# An antibody Fv against a DUF2922 domain-containing protein

Target, a DUF2922 domain-containing protein from Staphylococcaceae: MAEKLVLTFNTEYDKKFNMTINDPKEGLTQADIVREANKIIAADVLRPSAGKPVSLISAKVIQTDTTVLL

Starting Fv, numbered sequentially along each chain: VH: QVQLVQSGAEVKKPGASVKVSCKAFGYTSTDSFMHWVRQAPGQGLEWVGWIFFGSGRTNYAQKFQGRVTMTRDTSISTAYMELSRLRSDDTAVYYCARDEDNGMVFEIWGQGTMVTVSS VL: DIQMTQSPSSVSASVGDRVTIACRASESALYLLNWYQQRPGKAPQLLIYAEDERASGVPSRFSGSGSGTDFTLTINSLQPEDFATYYCQQHGSGTVTFGGGTKLEIK

In silico complex, binder last:
Amino acid sequence: MAEKLVLTFNTEYDKKFNMTINDPKEGLTQADIVREANKIIAADVLRPSAGKPVSLISAKVIQTDTTVLL
Amino acid sequence: QVQLVQSGAEVKKPGASVKVSCKAFGYTSTDSFMHWVRQAPGQGLEWVGWIFFGSGRTNYAQKFQGRVTMTRDTSISTAYMELSRLRSDDTAVYYCARDEDNGMVFEIWGQGTMVTVSS
Amino acid sequence: DIQMTQSPSSVSASVGDRVTIACRASESALYLLNWYQQRPGKAPQLLIYAEDERASGVPSRFSGSGSGTDFTLTINSLQPEDFATYYCQQHGSGTVTFGGGTKLEIK
Repeated sequence: MAEKLVLTFNTEYDKKFNMTINDPKEGLTQADIVREANKIIAADVLRPSAGKPVSLISAKVIQTDTTVLL
Repeated sequence: QVQLVQSGAEVKKPGASVKVSCKAFGYTSTDSFMHWVRQAPGQGLEWVGWIFFGSGRTNYAQKFQGRVTMTRDTSISTAYMELSRLRSDDTAVYYCARDEDNGMVFEIWGQGTMVTVSS
Repeated sequence: DIQMTQSPSSVSASVGDRVTIACRASESALYLLNWYQQRPGKAPQLLIYAEDERASGVPSRFSGSGSGTDFTLTINSLQPEDFATYYCQQHGSGTVTFGGGTKLEIK
């Protein structure tokens, strides 16, 4: 079972920017996600085409199960 | 133990600028925020903005956008807040506050700097 | 920006009383709420973070609760040093917001 953490940011140009983290650590809390998002915003290293991230809008964990039939 | 020590009280005329400093003593990470919060006499707390020590990136409350500039000097662990085009309703105590774990939790506060704007 | 409404604006109480202070956010946010204590003439001090976690050195008579938009600070068995102003604080959309404060006065 593969897990992805998808962080959605609002950008300086009022657009959306998604960041995907594969196989996130187990036991992540809302506080942990908020702290990491604040650091991502403040570190100012990302240059997405949508603009720099300025705030976190959502955080979702997506689980994918793959069943091989052939 | 981290302590924040701010520069002394200032008296300014309308239209002038003021620059307040906040020096951290003790070990601090560059991956942390310094916030500025003000309090007019008899009033509540009002957030002015933050600066991140590592990048120097800033974020200001909309009310202060265009009038405030926050800077830092990592070599002396000091943050600065400059407020321009002062008016009488800028009279307040200005606090720096440190957020060490990036949760927007203000764990350590400076003593405050009184800025008085009067004609 | 998220607005924080704090109530009551002031409260009178006696030593030994139980006091509850409320804070309401204008919208449910992804971020957690903090509480600060400010004694007259002093800088604010962190009291509660992440809604219910006591800061280092904060007595157990202080407790925080709530979620979503509605949060409370409770002080059990009020002590003389607890007469101060209390502020809630949250962040969201890249900004920080304080409640208007609750002044706790001796009766």

Every structure and binding effect described here comes from computation, not measurement.

## Light-chain loops and CDR-H3

Q: Trial 1 makes L:E51A, where the glutamate has no steady contact with the target. (H: and L: mark the binder's heavy and light chains; target residues have no prefix.) What does this do to the predicted interaction?

A: It loosens the predicted interaction greatly, so the starting design remains the current lead. The variant cannot be placed reliably on the target, a result the contacts do not explain.

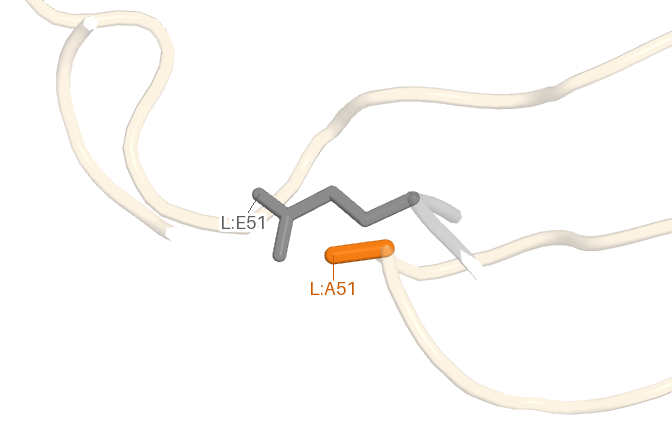
L:E51A, with the old side chain gray and the new one orange; target residues, blue in these close-ups, are too distant to appear here. Throughout, dashed lines are the polar contacts of just the one model drawn; a bond that most other predictions lack is treated as absent in the text.

Q: Trial 2 makes H:D101N, replacing an aspartate that rests against R35. What verdict would you give its modelled binding?

A: Neutral; modelled binding is about flat, and the change is not kept. Asparagine only grazes R35, which suggests that neither this contact nor the negative charge is essential.

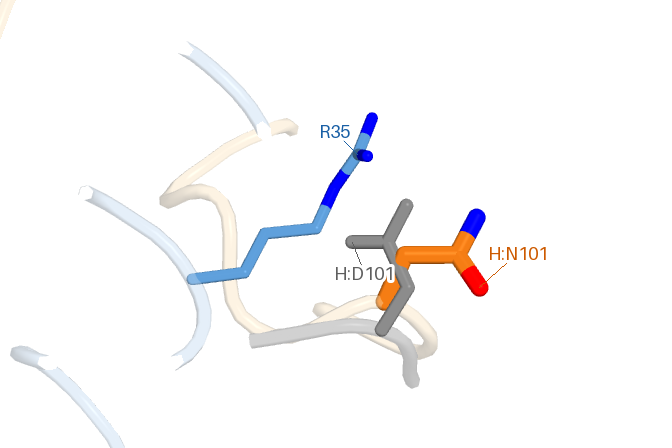
H:D101N beside target R35.

Q: Trial 3 makes H:G103P at a glycine that brushes R35 and N38. How does computed binding shift, if at all?

A: Computed binding shifts sharply downward, and glycine stays. No dependable complex emerges. Proline restricts the backbone and may deny CDR-H3 a shape that glycine allows.

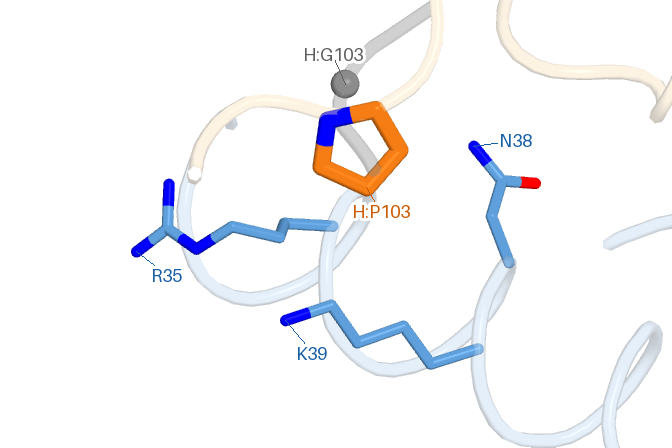
H:G103P with target R35, N38 and K39.

Q: Trial 4 makes L:L30T. The leucine lies against L56, I57 and S58, and its backbone hydrogen-bonds to Q30. Is the change predicted to be favourable?

A: No, it is predicted to be strongly unfavourable and is dropped. The binder's placement becomes uncertain. In this design, the shorter, more polar threonine probably cannot replace leucine's nonpolar packing.

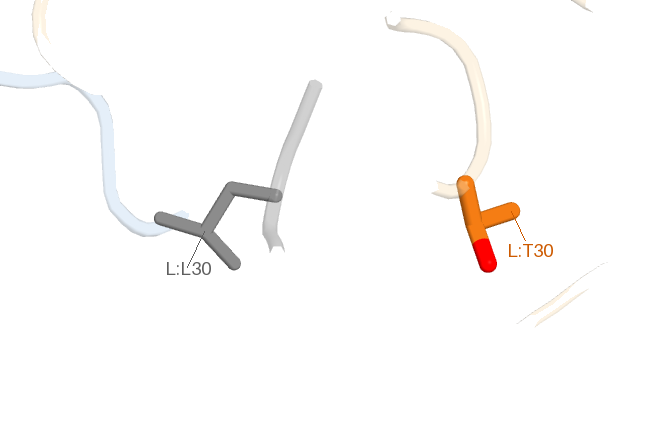
L:L30T, with the old binder laid onto the new pose and no target residue near enough to draw.

## CDR-H1 against the target helix

Q: Trial 5 makes H:F33N, removing a ring that sits on N38 and A42. Is expected binding increased, decreased or unchanged?

A: Expected binding is greatly decreased, and the current lead stands. The new contacts cannot be assigned with confidence. A small polar amide likely covers this stretch of helix poorly compared with a broad ring.

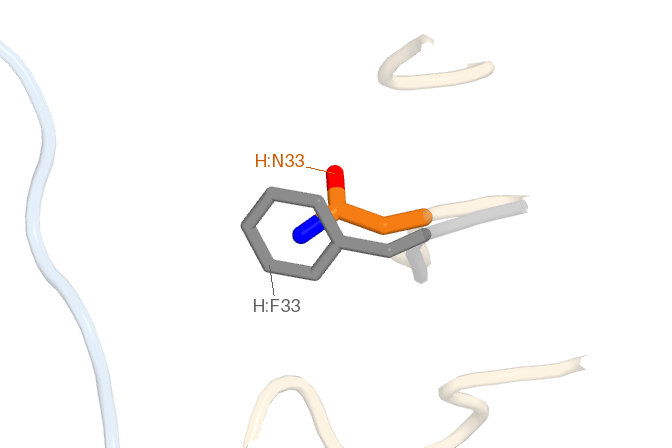
H:F33N, with the old binder superimposed on the new pose and no target residue within drawing range.

Q: Trial 6 makes H:F33M, replacing the same ring over N38 and A42. Is predicted binding tighter, looser or the same?

A: Looser, by prediction, so phenylalanine stays. Again there is no reliable placement. The loss is smaller than with asparagine, suggesting that hydrophobic character helps but a flexible chain does not fully replace the ring.

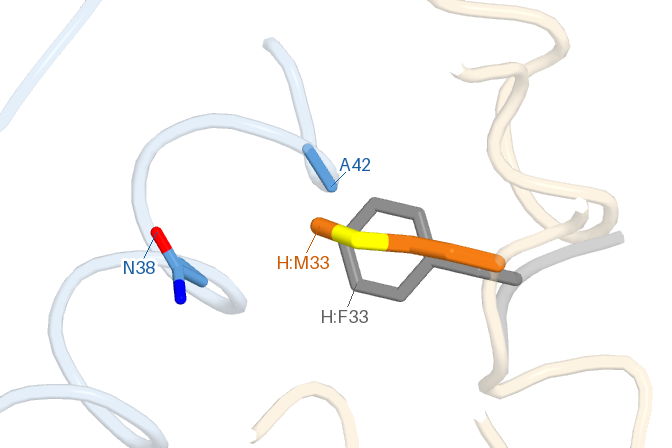
H:F33M with target N38 and A42.

## CDR-H2, CDR-H3 and the light-chain contacts

Q: Trial 7 combines H:R57V, H:D101E, H:N102H and L:G94R. H:R57 forms a salt bridge with D44, hydrogen-bonds to the backbones of I41 and P53, and lies against A42 and D44. H:D101 contacts R35, the H:N102 backbone hydrogen-bonds to N38, and L:G94 skims V54 and S55. What does the set do to the modelled interaction?

A: It loosens the modelled interaction and is discarded. No trustworthy complex is obtained. Valine cannot reproduce arginine's polar bonds, a plausible cause, but the four changes cannot be separated.

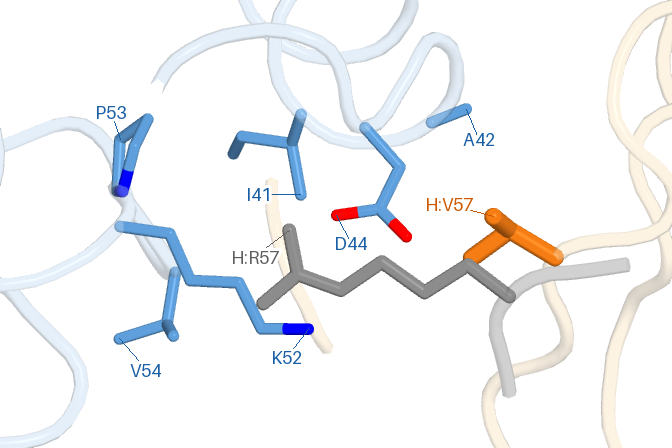
H:R57V among target I41, A42, D44, K52, P53 and V54.

Q: Trial 8 combines H:N102F, L:Y31T, L:E51A and L:G94I. The H:N102 backbone bonds to N38, while L:Y31 rests on V34 and hydrogen-bonds to the L56 backbone. L:E51 has no steady partner, and L:G94 brushes V54 and S55. What is your verdict on predicted binding?

A: Favourable; predicted binding goes up, and all four changes enter the current lead. H:F102 keeps the backbone bond and spreads across R35, N38 and K39. L:I94 meets I41, L:T31 hydrogen-bonds to Q30, and L:A51 has no steady contact.

Elsewhere, L:L30 settles against Q30, and L:S93 gains hydrogen bonds to N38 and the L56 backbone. Packing is lost between H:D31 and K39, H:F33 and N38, and H:W50 and A42.

Added nonpolar cover on the helix may explain the gain, since a ring can lie along the hydrocarbon stems of arginine and lysine. No single change can be credited, however. L:E51A, so damaging alone, is accommodated in this company.

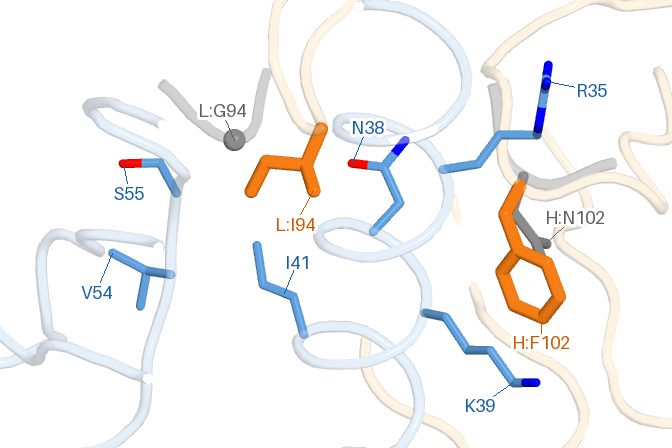
H:N102F and L:G94I with target R35, N38, K39, I41, V54 and S55.

Q: Trial 9 combines H:F52Y, H:S55N, L:A29K and L:I94G. H:F52 rests on A42, H:S55 hydrogen-bonds to the A42 backbone, L:A29 has no steady contact, and L:I94 touches I41. Does computed binding shift?

A: Computed binding hardly shifts, and the set is not kept. H:Y52 still meets A42, H:N55 bonds to the backbones of A42 and A43, L:K29 finds no partner, and L:G94 only grazes V54 and S55.

H:F33 regains N38, and H:D101 takes over from H:F102 in packing against R35. The bonds from H:R57 to P53 and from L:S93 to N38 disappear. Gains and losses may cancel.

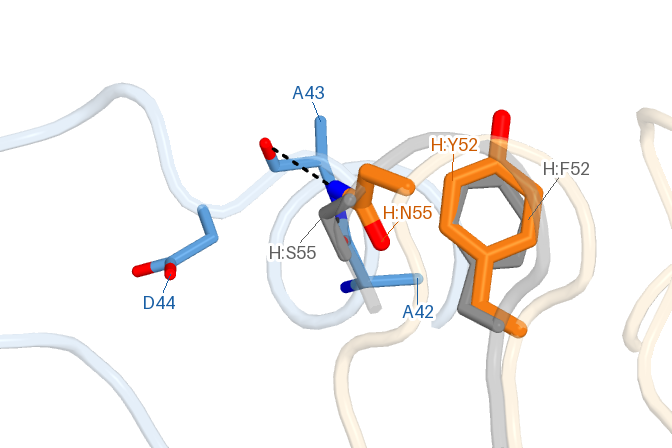
H:S55N and H:F52Y with target A42, A43 and D44.

Q: Trial 10 combines H:R57K, H:D101Y, L:L30S and L:T31F. H:R57 bonds to I41, P53 and D44, and H:D101 now forms a salt bridge with R35. L:L30 lies against Q30, to which L:T31 hydrogen-bonds. Is the set expected to favour binding?

A: No, it is expected to be very unfavourable and is dropped. The binder has no convincing position on the target. Disturbing contacts at both ends of the helix together may be responsible, though no change is isolated.

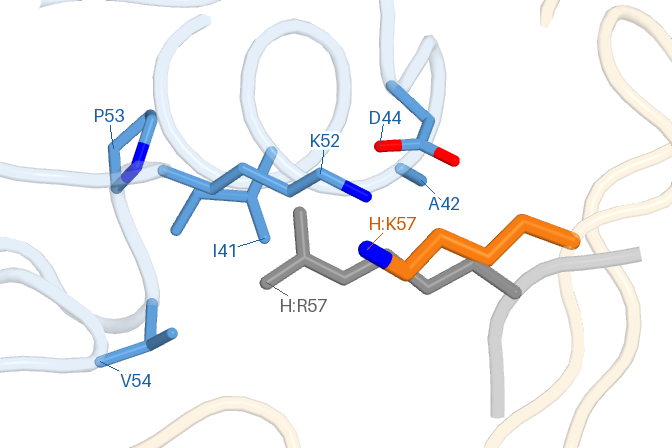
H:R57K with target I41, A42, D44, K52, P53 and V54.

Q: Trial 11 combines H:F52Y, H:R57M, L:L32Y and L:H91V. H:F52 contacts A42, and H:R57 bonds to I41, P53 and D44. L:L32 sits against V34, which L:H91 only brushes. Would you classify predicted binding as increased, decreased or unchanged?

A: Predicted binding is decreased, so the current lead stays. H:M57 lies against I41, A42 and D44 without polar bonds. H:Y52 covers A42 and A43, L:Y32 meets A31, and L:V91 has no steady contact.

H:D31 gains a salt bridge to K39, and H:W50 and H:D101 gain packing against A42 and R35, respectively. H:F102 loses its packing against N38, as does L:L30 against Q30. The missing arginine bonds are one likely contributor.

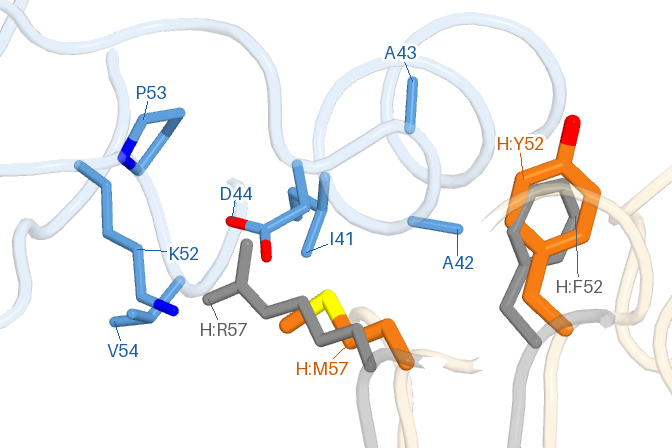
H:R57M and H:F52Y near target I41, A42, A43, D44 and P53.

Q: Trial 12 makes H:R57Y alone. The arginine lies against I41 and D44, pairs with the charge of D44, and bonds to the I41 and P53 backbones. Is modelled binding tighter, looser or the same?

A: Modelled binding is looser, and arginine is retained. Tyrosine preserves the packing but makes neither the salt bridge nor the hydrogen bonds. This suggests that the site needs arginine's charge and multiple hydrogen-bond donors, and that bulk is not enough.

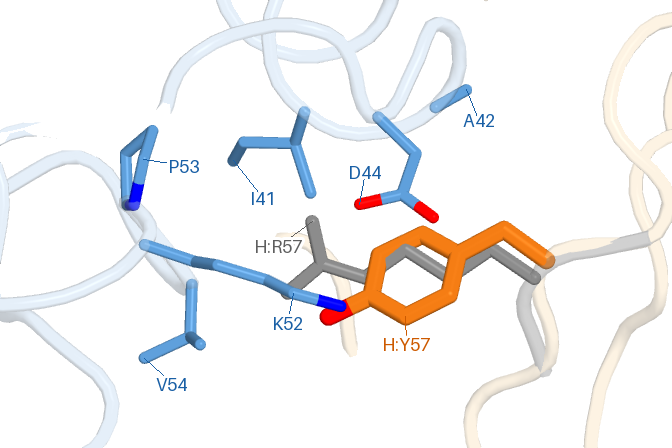
H:R57Y among target I41, A42, D44, K52, P53 and V54.

Q: Trial 13 combines H:R57H, H:G103P, L:L30I and L:L32F. H:R57 bonds to I41, P53 and D44, H:G103 skims R35, L:L30 contacts Q30, and L:L32 contacts V34. What happens to the computed interaction?

A: The computed interaction loosens greatly, and the set is discarded. No reliable arrangement is found. Proline at H:103 and loss of H:R57 have each been harmful alone, so both are suspects; the light-chain changes cannot be judged separately.

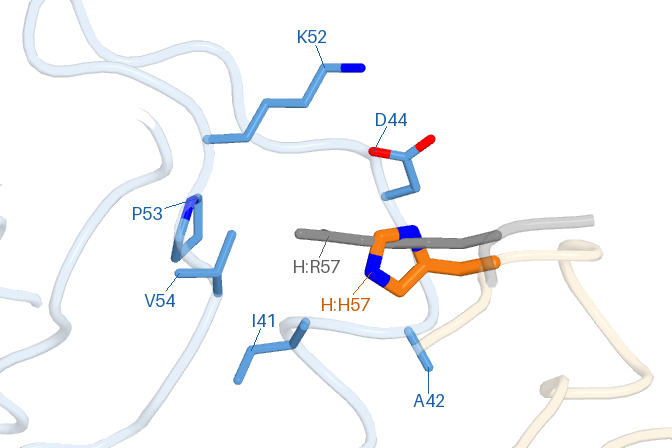
H:R57H beside target I41, A42, D44, K52, P53 and V54.

## CDR-L3 and the heavy-chain loops along the helix

Q: Trial 14 makes L:S93H. The serine rests on S55 and L56, hydrogen-bonds to the L56 backbone, and bonds to N38 through its own backbone. What verdict would you give its expected binding?

A: Neutral; expected binding is roughly flat, and serine stays. Histidine keeps the S55 contact and the L56 bond. The N38 bond and L56 packing go, along with L:L30's packing against Q30, so these contacts appear dispensable here.

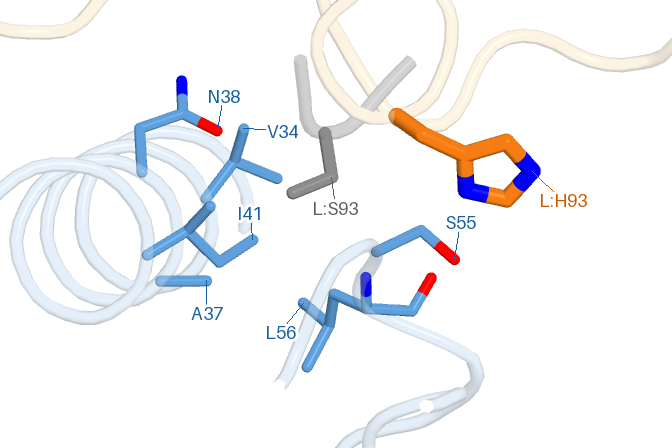
L:S93H with target V34, A37, N38, I41, S55 and L56.

Q: Trial 15 makes L:G92L at a glycine that just grazes V34. How does predicted binding shift, if at all?

A: Predicted binding shifts upward, and the change joins the current lead. Leucine also only grazes V34, and L:S93 loses its hydrogen bonds to N38 and L56, so the contacts do not explain the gain. Replacing glycine might steady the loop, but that is conjecture.

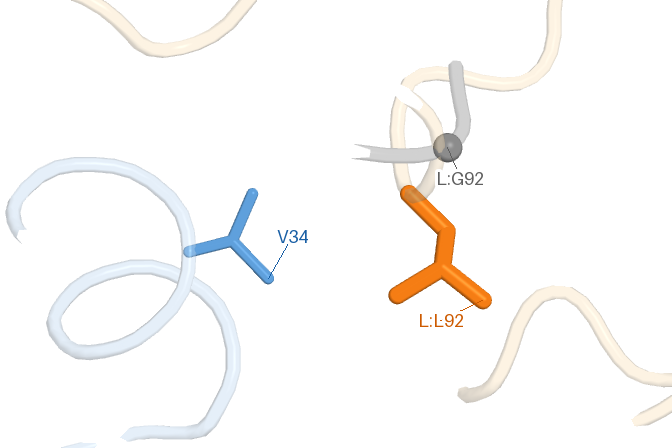
L:G92L beside target V34.

Q: Trial 16 combines H:F52Y, H:S55N, L:L30K and L:L92W. H:F52 rests on A42, H:S55 bonds to the A42 backbone, L:L30 contacts Q30, and L:L92 brushes V34. Is the set favourable for modelled binding?

A: It is modelled as neither favourable nor harmful and is not kept. H:Y52 holds A42, H:N55 bonds to the A42 and A43 backbones, and L:W92 reaches V34, L56 and I57, while L:K30 scarcely meets Q30.

H:D31 gains a salt bridge to K39, H:W50 meets A42, and the L:T31 backbone bonds to Q30, but H:R57 loses its P53 bond. The added contacts may merely offset the losses.

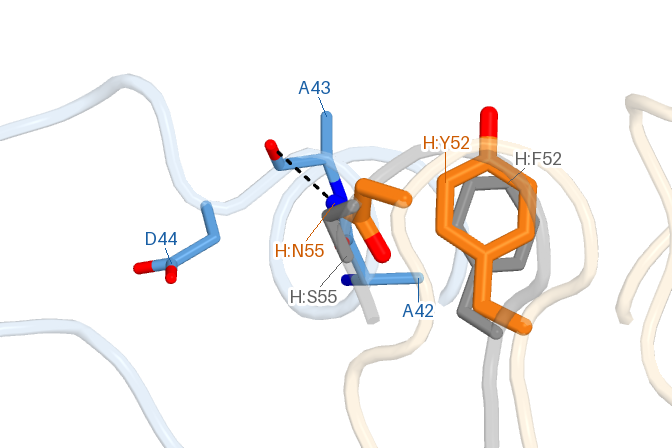
H:S55N and H:F52Y beside target A42, A43 and D44.

Q: Trial 17 makes H:D101N in the current lead, where the aspartate both rests on R35 and forms a salt bridge with it. Is computed binding increased, decreased or unchanged?

A: Computed binding is essentially unchanged, and aspartate stays. Asparagine makes only glancing contact with R35. The salt bridge seems to add little, perhaps because pairing the charges barely repays the cost of stripping water from them.

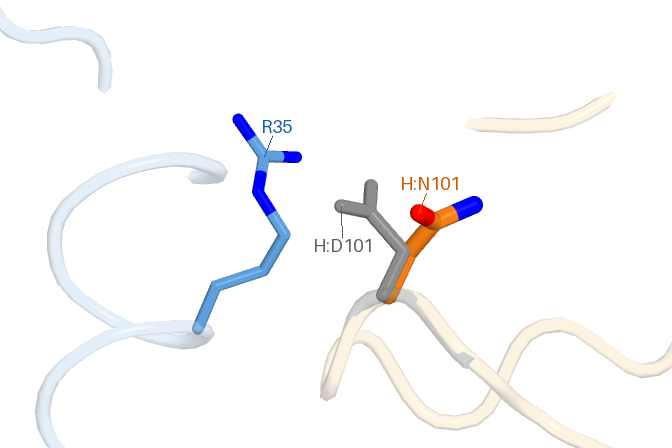
H:D101N with target R35.

Q: Trial 18 makes H:V105E at a valine with no steady target contact. Is predicted binding tighter, looser or the same?

A: Predicted binding is looser, so valine stays. Glutamate gains a salt bridge to R35, while L:L32 loses its packing against A31. A charge at this nonpolar position may disturb the surrounding loops more than the bridge helps.

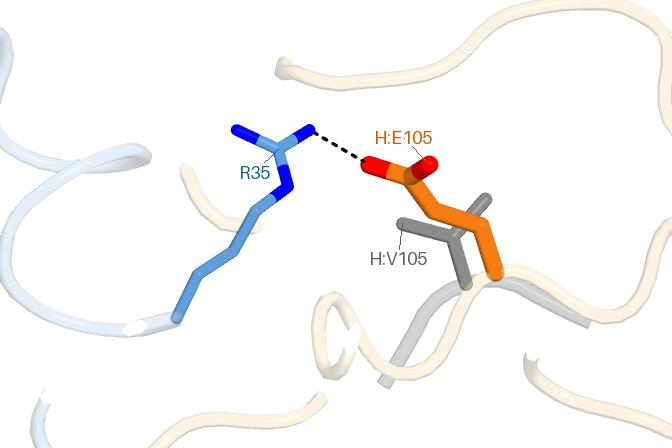
H:V105E beside target R35.

## The whole interface

The best design is the one from trial 15, carrying H:N102F, L:Y31T, L:E51A, L:G92L and L:G94I. It is predicted to bind far better than the start, with moderate confidence in the modelled interface.

Final sequence: VH: QVQLVQSGAEVKKPGASVKVSCKAFGYTSTDSFMHWVRQAPGQGLEWVGWIFFGSGRTNYAQKFQGRVTMTRDTSISTAYMELSRLRSDDTAVYYCARDEDFGMVFEIWGQGTMVTVSS VL: DIQMTQSPSSVSASVGDRVTIACRASESALTLLNWYQQRPGKAPQLLIYAADERASGVPSRFSGSGSGTDFTLTINSLQPEDFATYYCQQHLSITVTFGGGTKLEIK

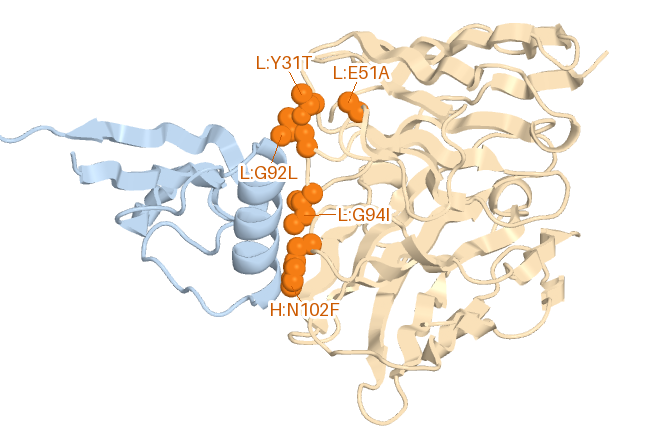
The final complex, with the target pale blue, the binder pale orange and side chains that differ from the start as orange spheres.

The predictions favour nonpolar cover along the target helix from Q30 to A43, with a polar anchor at its end. That anchor is arginine at H:57, bonding to D44 and the backbones of I41 and P53. Beside it, A42 is held by phenylalanine at H:33, an aromatic ring at H:52 and a small hydrogen-bonding side chain at H:55.

Phenylalanine at H:102, across R35, N38 and K39, and isoleucine at L:94, against N38 and I41, are favoured as part of a combination. Leucine at L:92 is favoured over glycine in its own right. Leucines at L:30 and L:32 cover Q30, A31 and V34, while H:101 tolerates asparagine and L:93 tolerates histidine.

The predictions argue against replacing H:R57 or H:F33, and against proline at H:103 or glutamate at H:105. They also disfavour L:L30T or L:E51A as lone changes to the starting design, and give no reason to pursue salt bridges to R35.